The target is a DUF6572 domain-containing protein from Xanthomonadaceae.

Target sequence: MSEFDLDNKHPIPDLGVIDVNSVKKDAGAELHIVIATPLQADERSLERLIRKIEAYLGYIQSDEYSRQCGTPSASTTRIVVDIHPESDRMAFELLSRSRDWVTDNGATLVVAPLDLTPLQ

Starting nanobody (VHH), numbered sequentially along the chain: QVQLVESGGGLVQAGGSLRLSCAASGYTGSIFSQGWYRQAPGKERELVAGIFKPPDFTYYADSVKGRFTISRDNAKNTVYLQMNSLKPEDTAVYYCAARDAQSDGDRYWGQGTQVTVSS

Co-folded model of the target and the binder:
């Protein structure tokens, strides 16, 4: 695994995996990107986010995905980015700008800031 | 073989403007990112502005935000850097860079164009 693909100390530590895969037969799929620590706006971090999304789109277009879920479509496949709310606003802007790209490739991009409110 | 050719550099008074162009030729694949870098004497090369595609997102160094604008003409494979409100600290050799769509592809560099801002 290349040093770019894996960086356990980065908020996006592994470009080679689907972080959470919630596939429901005939009900679509939710594929989660989990960013549990604040993502900064340096070039490497923005590139890792783009590549993570690209890897998910590649999986969605794979034979393996088709066998599990049938024909993918933007209405049945969601990429959910569970992102730390203290991440740089440029990361949120990049995600906003990525919506059309994701739709053009057969999924819907959903941005879901993590709720860090303590429970009692 | 990909070639990047910068143009538009020169000598300008502080507060002035320049427009840099970077034409790409010999390119047969997609471009993942294109951008401008600069290097002042005795300093390391630094990112000035970039465009990622996909998702067609622009990015600027803090020192140039609000003064510089990057844009791309996809039909001509040309990237522009509009530099306004120039300061002496913007003096540097400006390099165009491009990276192909492969995740591990090498970055291609132009020869550089000198920008000198006099006080």
């Amino acid at each position: 695994m290349s040093e770019f693909d894996l960086d356990n100390k980065h908020p996006i530590p592994d470009l080679g995996v689907i972080d959470v895969n919630s596939v429901k037969k005939d009900a679509g799929a939710e594929l989660h990107i989990v960013i549990a620590t604040p993502l900064q706006a340096d070039e490497r971090s923005l590139e890792r986010l783009i590549r993570k999304i690209e890897a998910y789109l590649g999986y969605i277009q794979s034979d393996e995905y088709s066998r599990q879920c049938g024909t993918p479509s933007a209405s049945t496949t969601r990429i959910v980015v569970d992102i730390h709310p203290e991440s740089d606003r440029m990361a949120f802007e990049l995600l906003s700008r990525s919506r059309d790209w994701v739709t053009d490739n057969g999924a819907t991009l959903v941005v879901a800031p993590l709720d860090l409110t303590p429970l009692q | 073989q990909v070639q990047l050719v910068e143009s538009g550099g020169g000598l300008v008074q502080a507060g002035g403007s320049l427009r840099l162009s970077c034409a790409a030729s010999g390119y047969t694949g997609s471009i993942f990112s294109q951008g401008w870098y600069r290097q002042a004497p005795g300093k390391e090369r630094e990112l000035v502005a970039g465009i990622f595609k996909p998702p067609d997102f622009t990015y600027y160094a803090d020192s140039v935000k609000g003064r510089f604008t990057i844009s791309r003409d996809n039909a001509k494979n040309t990237v522009y850097l509009q530099m306004n409100s120039l300061k002496p600290e913007d003096t540097a050799v400006y390099y165009c860079a491009a990276r192909d769509a492969q995740s591990d592809g090498d970055r291609y560099w132009g020869q550089g164009t000198q920008v000198t801002v006099s006080s």

Every structure and binding outcome here comes from prediction, and none has been measured.

## F32Y

The binder's F32, in CDR1, packs against the target's E47 and I50. What happens when F32Y adds a hydroxyl to its ring?

By the model, this variant is less likely to bind than the starting design, which remains the parent sequence for the next substitution. It has no reliable predicted pose. The hydroxyl may be hard to accommodate where the ring meets the nonpolar I50.

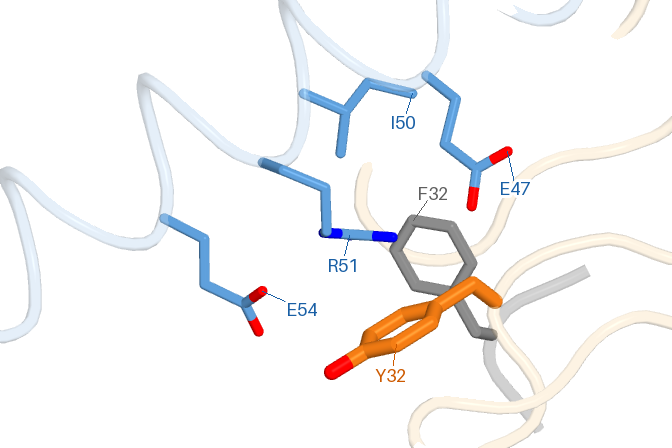
F32Y beside target E47, I50, R51 and E54, with the old side chain in gray, the new one in orange and target residues in blue. Only one of the repeated predictions is pictured each time, with dashes for its possible hydrogen bonds; a bond that most other predictions lack is treated as absent in the text.

## F52W and P55V

In CDR2, F52 rests on the target's I50, while P55 lies against I50, S98 and W101. How does the binder fare with F52W and P55V?

It is less likely to bind, and the model cannot place it with confidence. Both substitutions are hydrophobic, but tryptophan is bulkier and valine lacks proline's backbone constraint. Either could disturb the fit around I50.

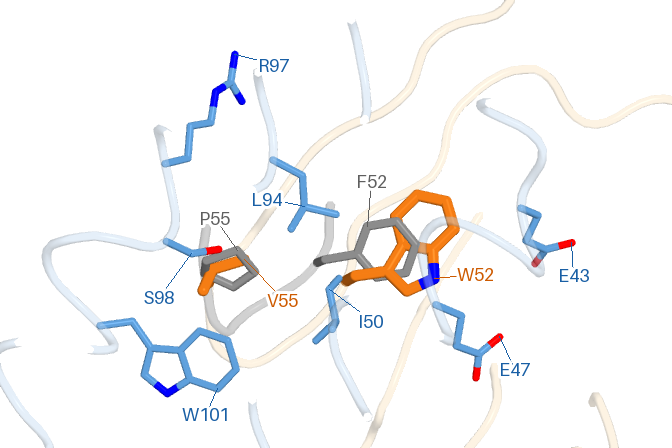
F52W and P55V near target I50, S98 and W101.

## F52Y and R107F

What if F52Y puts a tyrosine against target I50, while R107F replaces a CDR3 arginine that forms a salt bridge with target E43?

The model rates binding as less likely and settles on no clear pose. Phenylalanine cannot pair with the charge of E43, and the new hydroxyl may suit I50 poorly, but these effects cannot be separated.

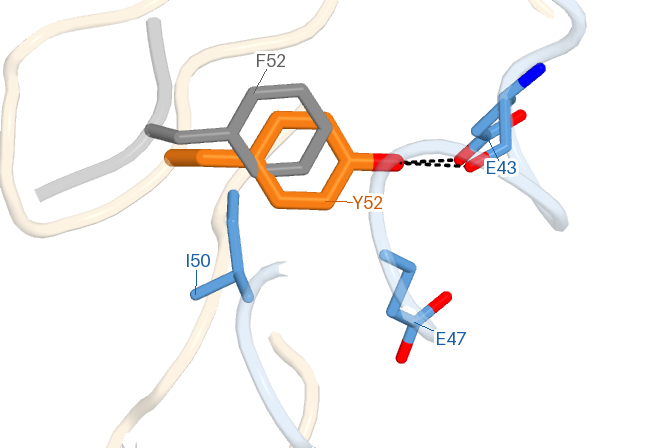
F52Y with target E43, E47 and I50.

## F52I, P54L and S103E

The binder's F52 packs on target I50, P54 packs on W101, and S103 in CDR3 only grazes R51. What do F52I, P54L and S103E do together?

They make the variant less likely to bind, by the model, and leave its position uncertain. Glutamate could in principle pair with R51, but the same variant reshapes two hydrophobic contacts in CDR2, which may cost more.

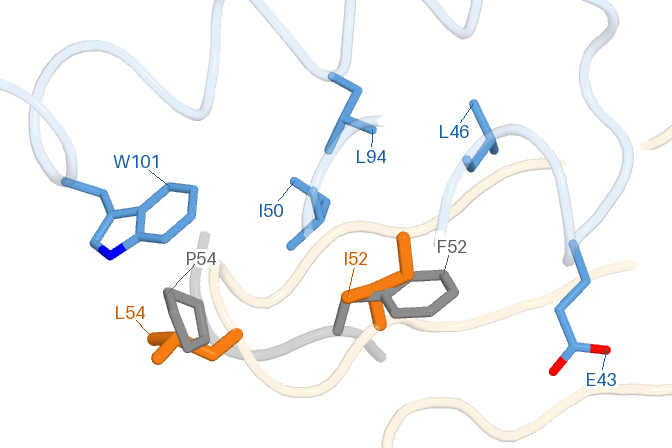
F52I and P54L near target L46, I50, L94 and W101.

## F52W and F57N

In CDR2, F57 spreads across the target's M90, E93, L94 and R97, and F52 meets I50. What follows from combining F52W with F57N?

Predicted binding becomes less likely, with no dependable pose. A small, polar asparagine probably cannot cover M90 and L94 as a phenyl ring does, though the tryptophan may share the blame.

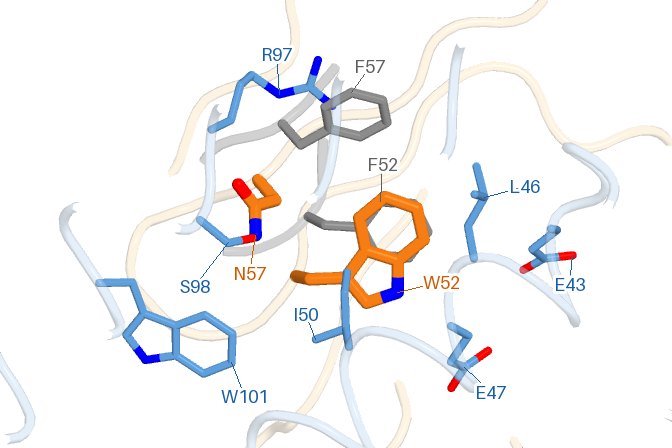
F52W and F57N among target L46, I50, R97 and W101.

## P54G and Y59H

Two other CDR2 residues touch the target, P54 at W101 and Y59 at L46. How does the model respond to P54G with Y59H?

It finds this variant less likely to bind and gives it no trustworthy placement. Glycine loosens the loop, and histidine offers L46 a smaller, more polar ring. Either might weaken the packing.

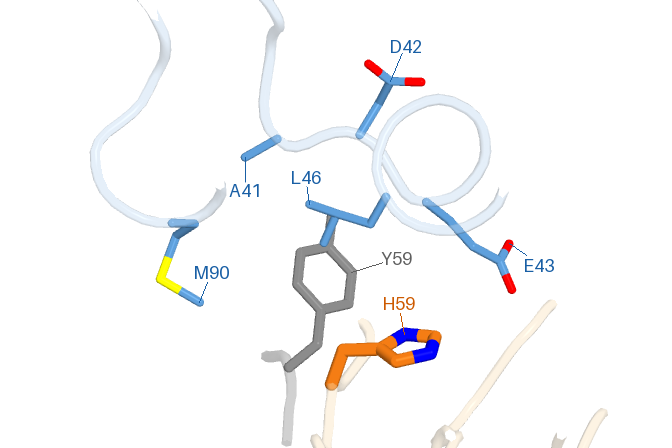
Y59H near target E43, L46 and M90.

## F57M

Methionine is hydrophobic like phenylalanine, but flexible. What does F57M alone do where the binder's ring meets target M90, E93, L94 and R97?

The variant is less likely to bind, by the model, and no convincing pose emerges. This suggests that hydrophobicity is not enough here, and that the broad, flat shape of phenylalanine matters.

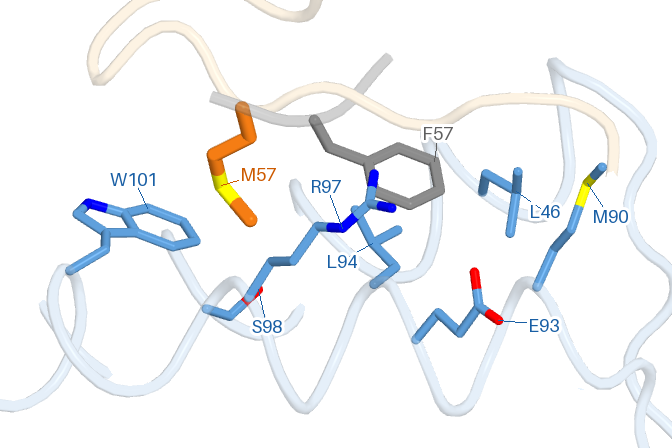
F57M facing target M90, E93, L94 and R97.

## P54A and D104R

The binder's P54 packs on target W101, and D104 in CDR3 forms a salt bridge with target R51. What comes of P54A together with the charge reversal D104R?

This variant is more likely to bind, by the model, and becomes the parent sequence. A54 still packs on W101. R104 forms a salt bridge with target D5 and packs against R51, despite their shared positive charge. Elsewhere, the binder's L47 gains packing on target E43, and its A101 backbone hydrogen-bonds to R51. Reaching D5 may outweigh the repulsion, although the alanine could also contribute.

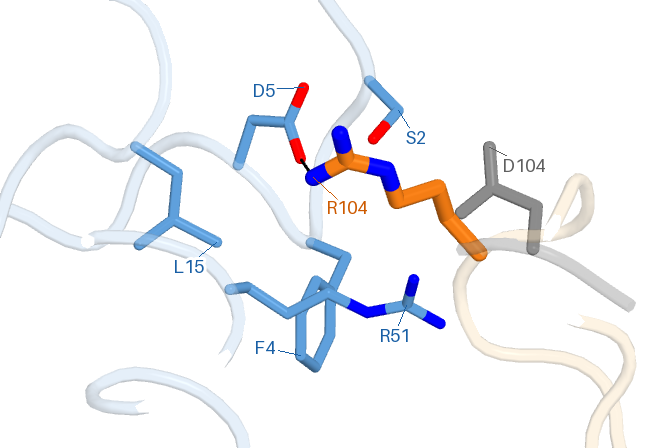
D104R with target F4, D5 and R51.

## F52R and R99K

In the new parent sequence, F52 packs on target L46, E47 and I50, and R99 in CDR3 makes a salt bridge with E47. What is the effect of F52R plus R99K?

Binding is far less likely by the model, which finds no firm pose. Lysine preserves the charge at 99, whereas arginine at 52 brings a charge against nonpolar L46 and I50. That makes F52R the likelier cause, though this pair cannot establish it.

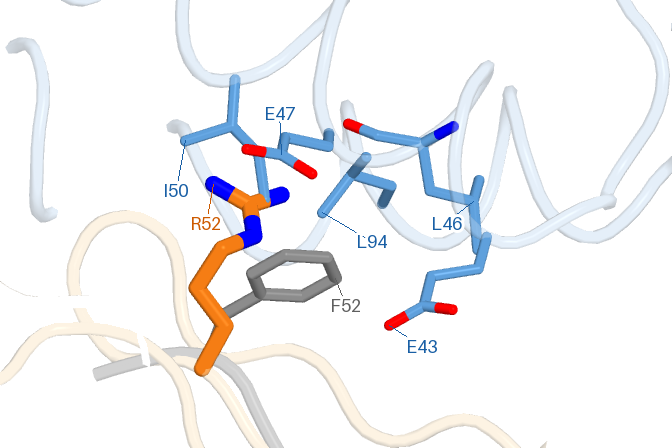
F52R near target L46, E47 and I50, with the variant laid onto the earlier design's pose.

## D56L

The CDR2 residue D56 hydrogen-bonds to target R97 through its backbone. What does D56L change?

By the model, the variant is about as likely to bind as the parent sequence, which is retained. L56 only brushes R97, so neither the hydrogen bond nor the negative charge seems essential.

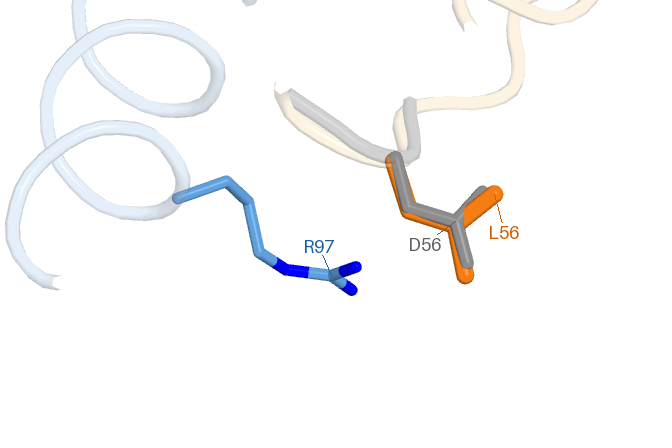
D56L beside target R97.

## F32G, A54V and S103Q

The binder's F32 now packs on target E47, I50 and R51, A54 meets W101, and the S103 backbone hydrogen-bonds to R51. Where do F32G, A54V and S103Q lead?

They give a variant that is much less likely to bind, by the model, and that cannot be positioned reliably. Glycine removes the whole ring from the target helix, a plausible cause, but the larger side chains at 54 and 103 may also interfere.

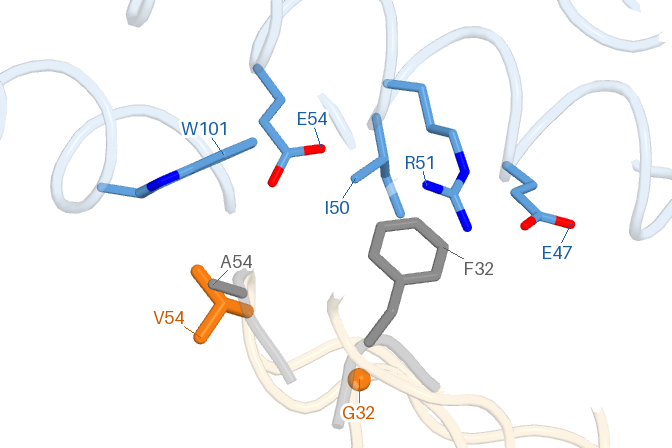
F32G and A54V with target E47, I50, R51 and W101.

## F52M

How does F52M fare by itself, with methionine replacing the ring that lies across target L46, E47 and I50?

The model judges it far less likely to bind and offers no credible pose. With nothing else changed, the loss belongs to position 52. A rigid phenyl ring probably fits this helix surface better than a flexible chain.

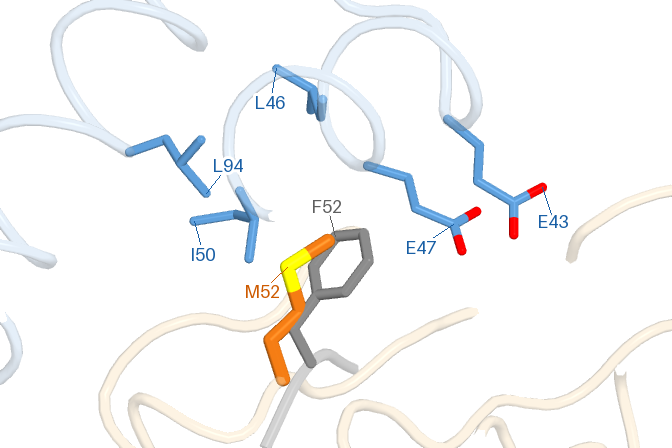
F52M against target L46, E47 and I50.

## Y59E

In the parent sequence, Y59 hydrogen-bonds to target E43 and packs on both E43 and L46. What happens with Y59E?

The variant is much less likely to bind, by the model, and its placement is unresolved. Glutamate gives up the ring and the hydroxyl, and it would probably be repelled by E43.

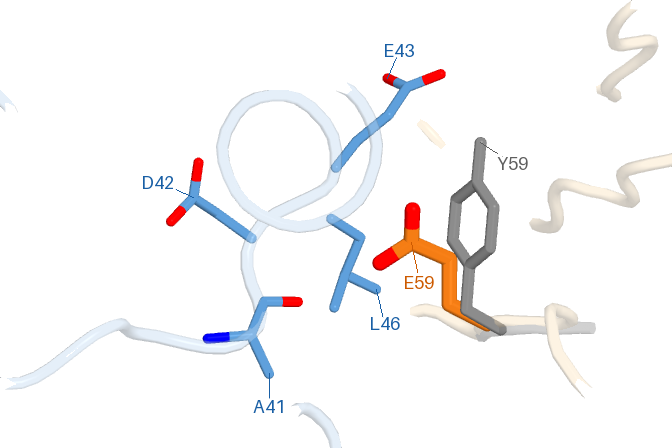
Y59E near target D42, E43 and L46, with the variant laid onto the earlier design's pose.

## R99K

The binder's R99 packs against target E47 and forms a salt bridge with it. What does R99K do on its own?

It makes the design more likely to bind, by the model, and is carried into the parent sequence. K99 keeps both interactions with E47, and the binder's P55 gains packing on target L94. The nearly unchanged contacts do not clearly explain the gain. The result does point to F52R as the trouble in the earlier pairing.

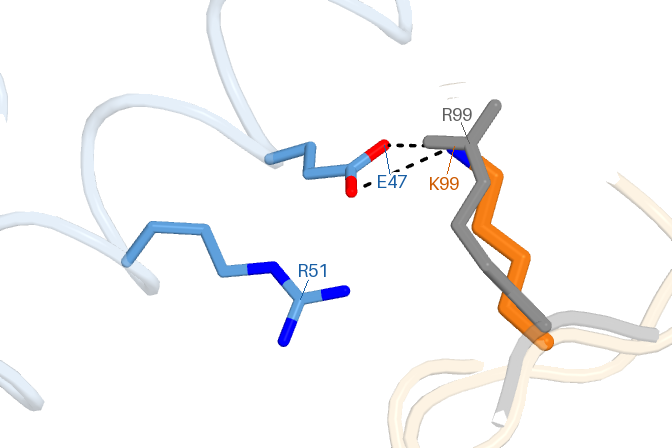
R99K with target E47 and R51.

## D56L, D100L and A101R

The binder's D56 now barely reaches target R97. In CDR3, D100 grazes target R51 and the A101 backbone hydrogen-bonds to it. How do D56L, D100L and A101R fare together?

The model finds the variant more likely to bind, and all three substitutions join the parent sequence. R101 keeps the backbone bond and adds packing and a salt bridge with target E54. Both leucines stay at the fringe of the interface, and P55 loses its contact with target L94. The new charge pair is a plausible reason, but removing two aspartates near an acidic surface may help too.

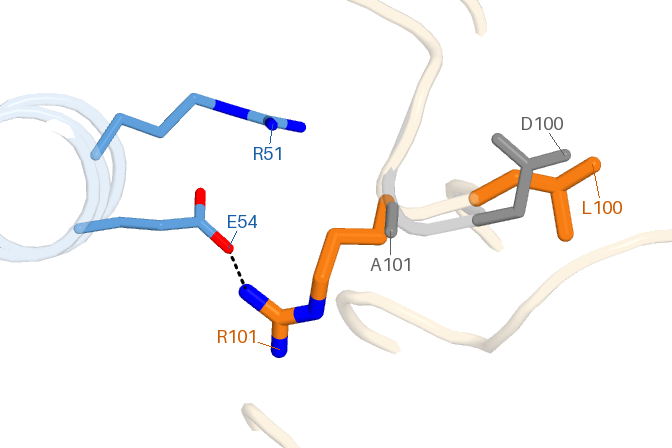
A101R and D100L near target R51 and E54.

## F32Y and P55E

The binder's F32 lies on target E47, I50 and R51, and P55 on I50, S98 and W101. What do F32Y and P55E do to this parent sequence?

Predicted binding is far less likely, and no pose can be trusted. F32Y was already unfavorable alone in the starting design. P55E may add to the cost by setting a charge against the hydrophobic I50 and W101.

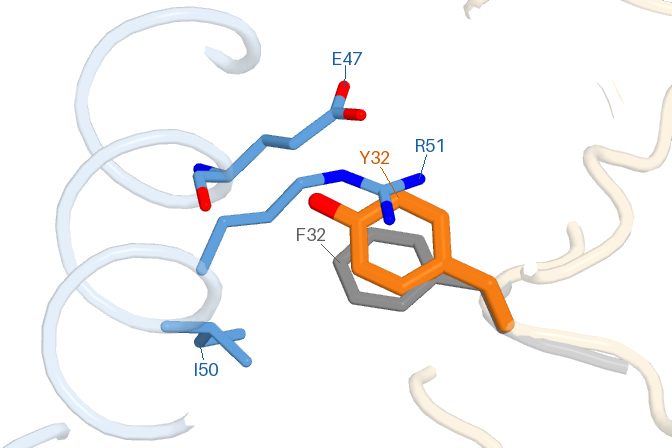
F32Y beside target E47, I50 and R51, with the variant laid onto the earlier design's pose.

## P55V, T58P and R104Y

In CDR2, P55 packs on target I50, S98 and W101, and T58 skims M90. R104 in CDR3 packs on target F4 and R51 and forms a salt bridge with D5. What results from P55V, T58P and R104Y?

The variant is less likely to bind, by the model. V55 keeps S98 and W101 but loses I50, and P58 only skims M90 and R97. Y104 still packs on F4 and R51, without the bridge to D5. The binder also loses Y59's packing on L46 and S103's backbone bond to R51. Together these losses probably outweigh any relief from the repulsion with R51.

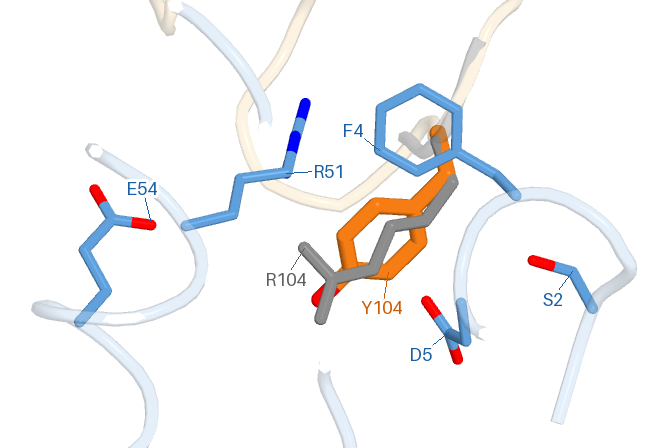
R104Y with target F4, D5 and R51.

## F52M in a different parent sequence

F52 still covers target L46, E47 and I50. How does F52M behave now that the parent sequence carries more substitutions?

By the model it is again less likely to bind, though the drop is smaller and a pose is predicted. M52 packs on L46, I50 and L94 but leaves E47. The binder's L100 gains a backbone hydrogen bond to R51, while Y59 loses its packing on L46. Methionine seems to sit differently from the ring, perhaps unsettling its neighbor Y59.

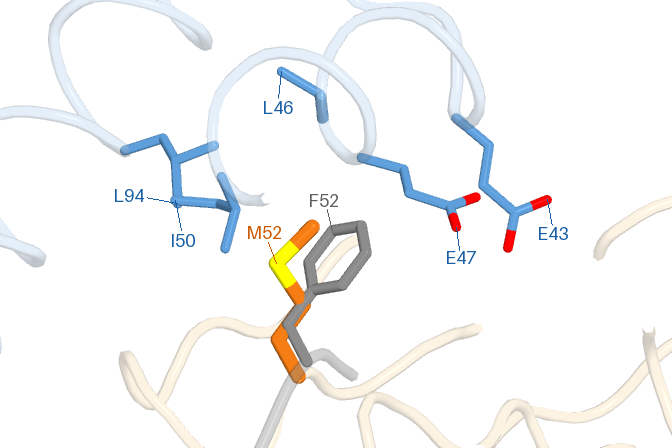
F52M among target L46, E47, I50 and L94.

## A54G, L56K and F57Y

In CDR2, A54 lightly touches target I50 and W101, L56 grazes R97, and F57 packs on M90, E93, L94 and R97. What is the outcome of A54G, L56K and F57Y?

The model rates this variant far less likely to bind. Y57 keeps the ring's packing and adds a hydrogen bond to E93. G54 only brushes W101, and K56 has no lasting target contact. Elsewhere, F32 gains target E54 and P55 gains L94, while Y59 loses L46. The contacts do not explain so large a drop, though a looser loop or a lysine near the positive R97 might.

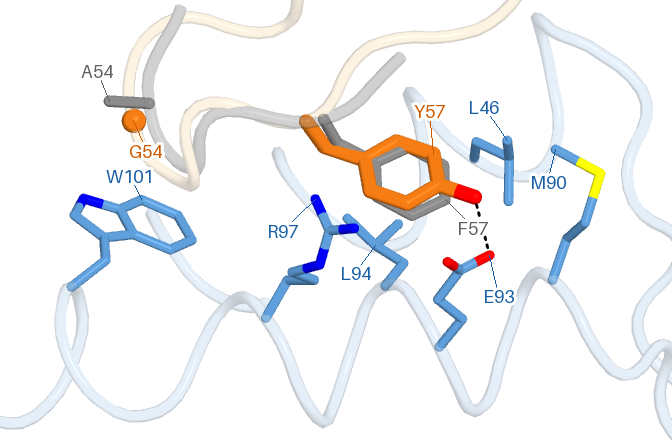
F57Y and A54G near target M90, E93, L94, R97 and W101.

## What does this target want from a binder?

The best design carries P54A, D56L, R99K, D100L, A101R and D104R. By the model it is far more likely to bind than the starting nanobody, and its interface is predicted with confidence.

Its sequence is: QVQLVESGGGLVQAGGSLRLSCAASGYTGSIFSQGWYRQAPGKERELVAGIFKAPLFTYYADSVKGRFTISRDNAKNTVYLQMNSLKPEDTAVYYCAAKLRQSRGDRYWGQGTQVTVSS

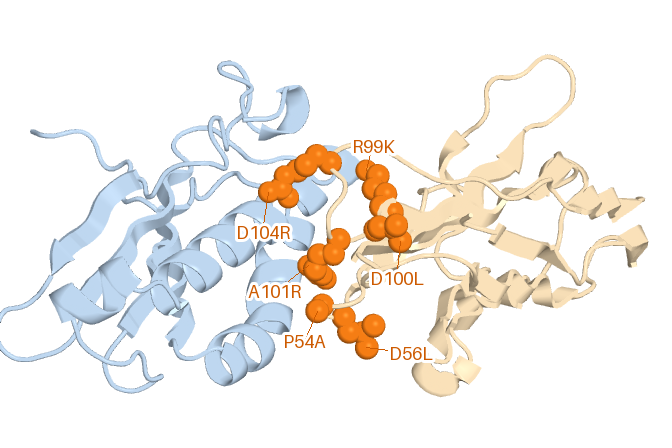
The whole final complex, with the target in pale blue, the binder in pale orange and the side chains that differ from the start as orange spheres.

The predictions favor a ring-rich center on the target's helices. Binder F32 and F52 pack around target I50, F57 covers M90 and L94, and P55 meets I50, S98 and W101. Single substitutions support phenylalanine at 32, 52 and 57, while the case for proline at 55 rests on combined changes. Binder Y59 packs on target L46 and, like the framework residue Y37, hydrogen-bonds to E43.

Around this center, the predictions favor positive CDR3 side chains that reach the target's acidic residues: K99 to E47, R101 to E54, R104 to D5 and R107 to E43. Backbone hydrogen bonds from binder positions 101 and 103 hold target R51. Alanine serves at binder position 54, and 56 accepts aspartate or leucine.

The predictions argue against methionine in place of F52 or F57, a hydroxyl on F32, and a negative charge facing target E43. Charges on the hydrophobic patch around target I50 also look unfavorable, although they were tried only alongside other substitutions.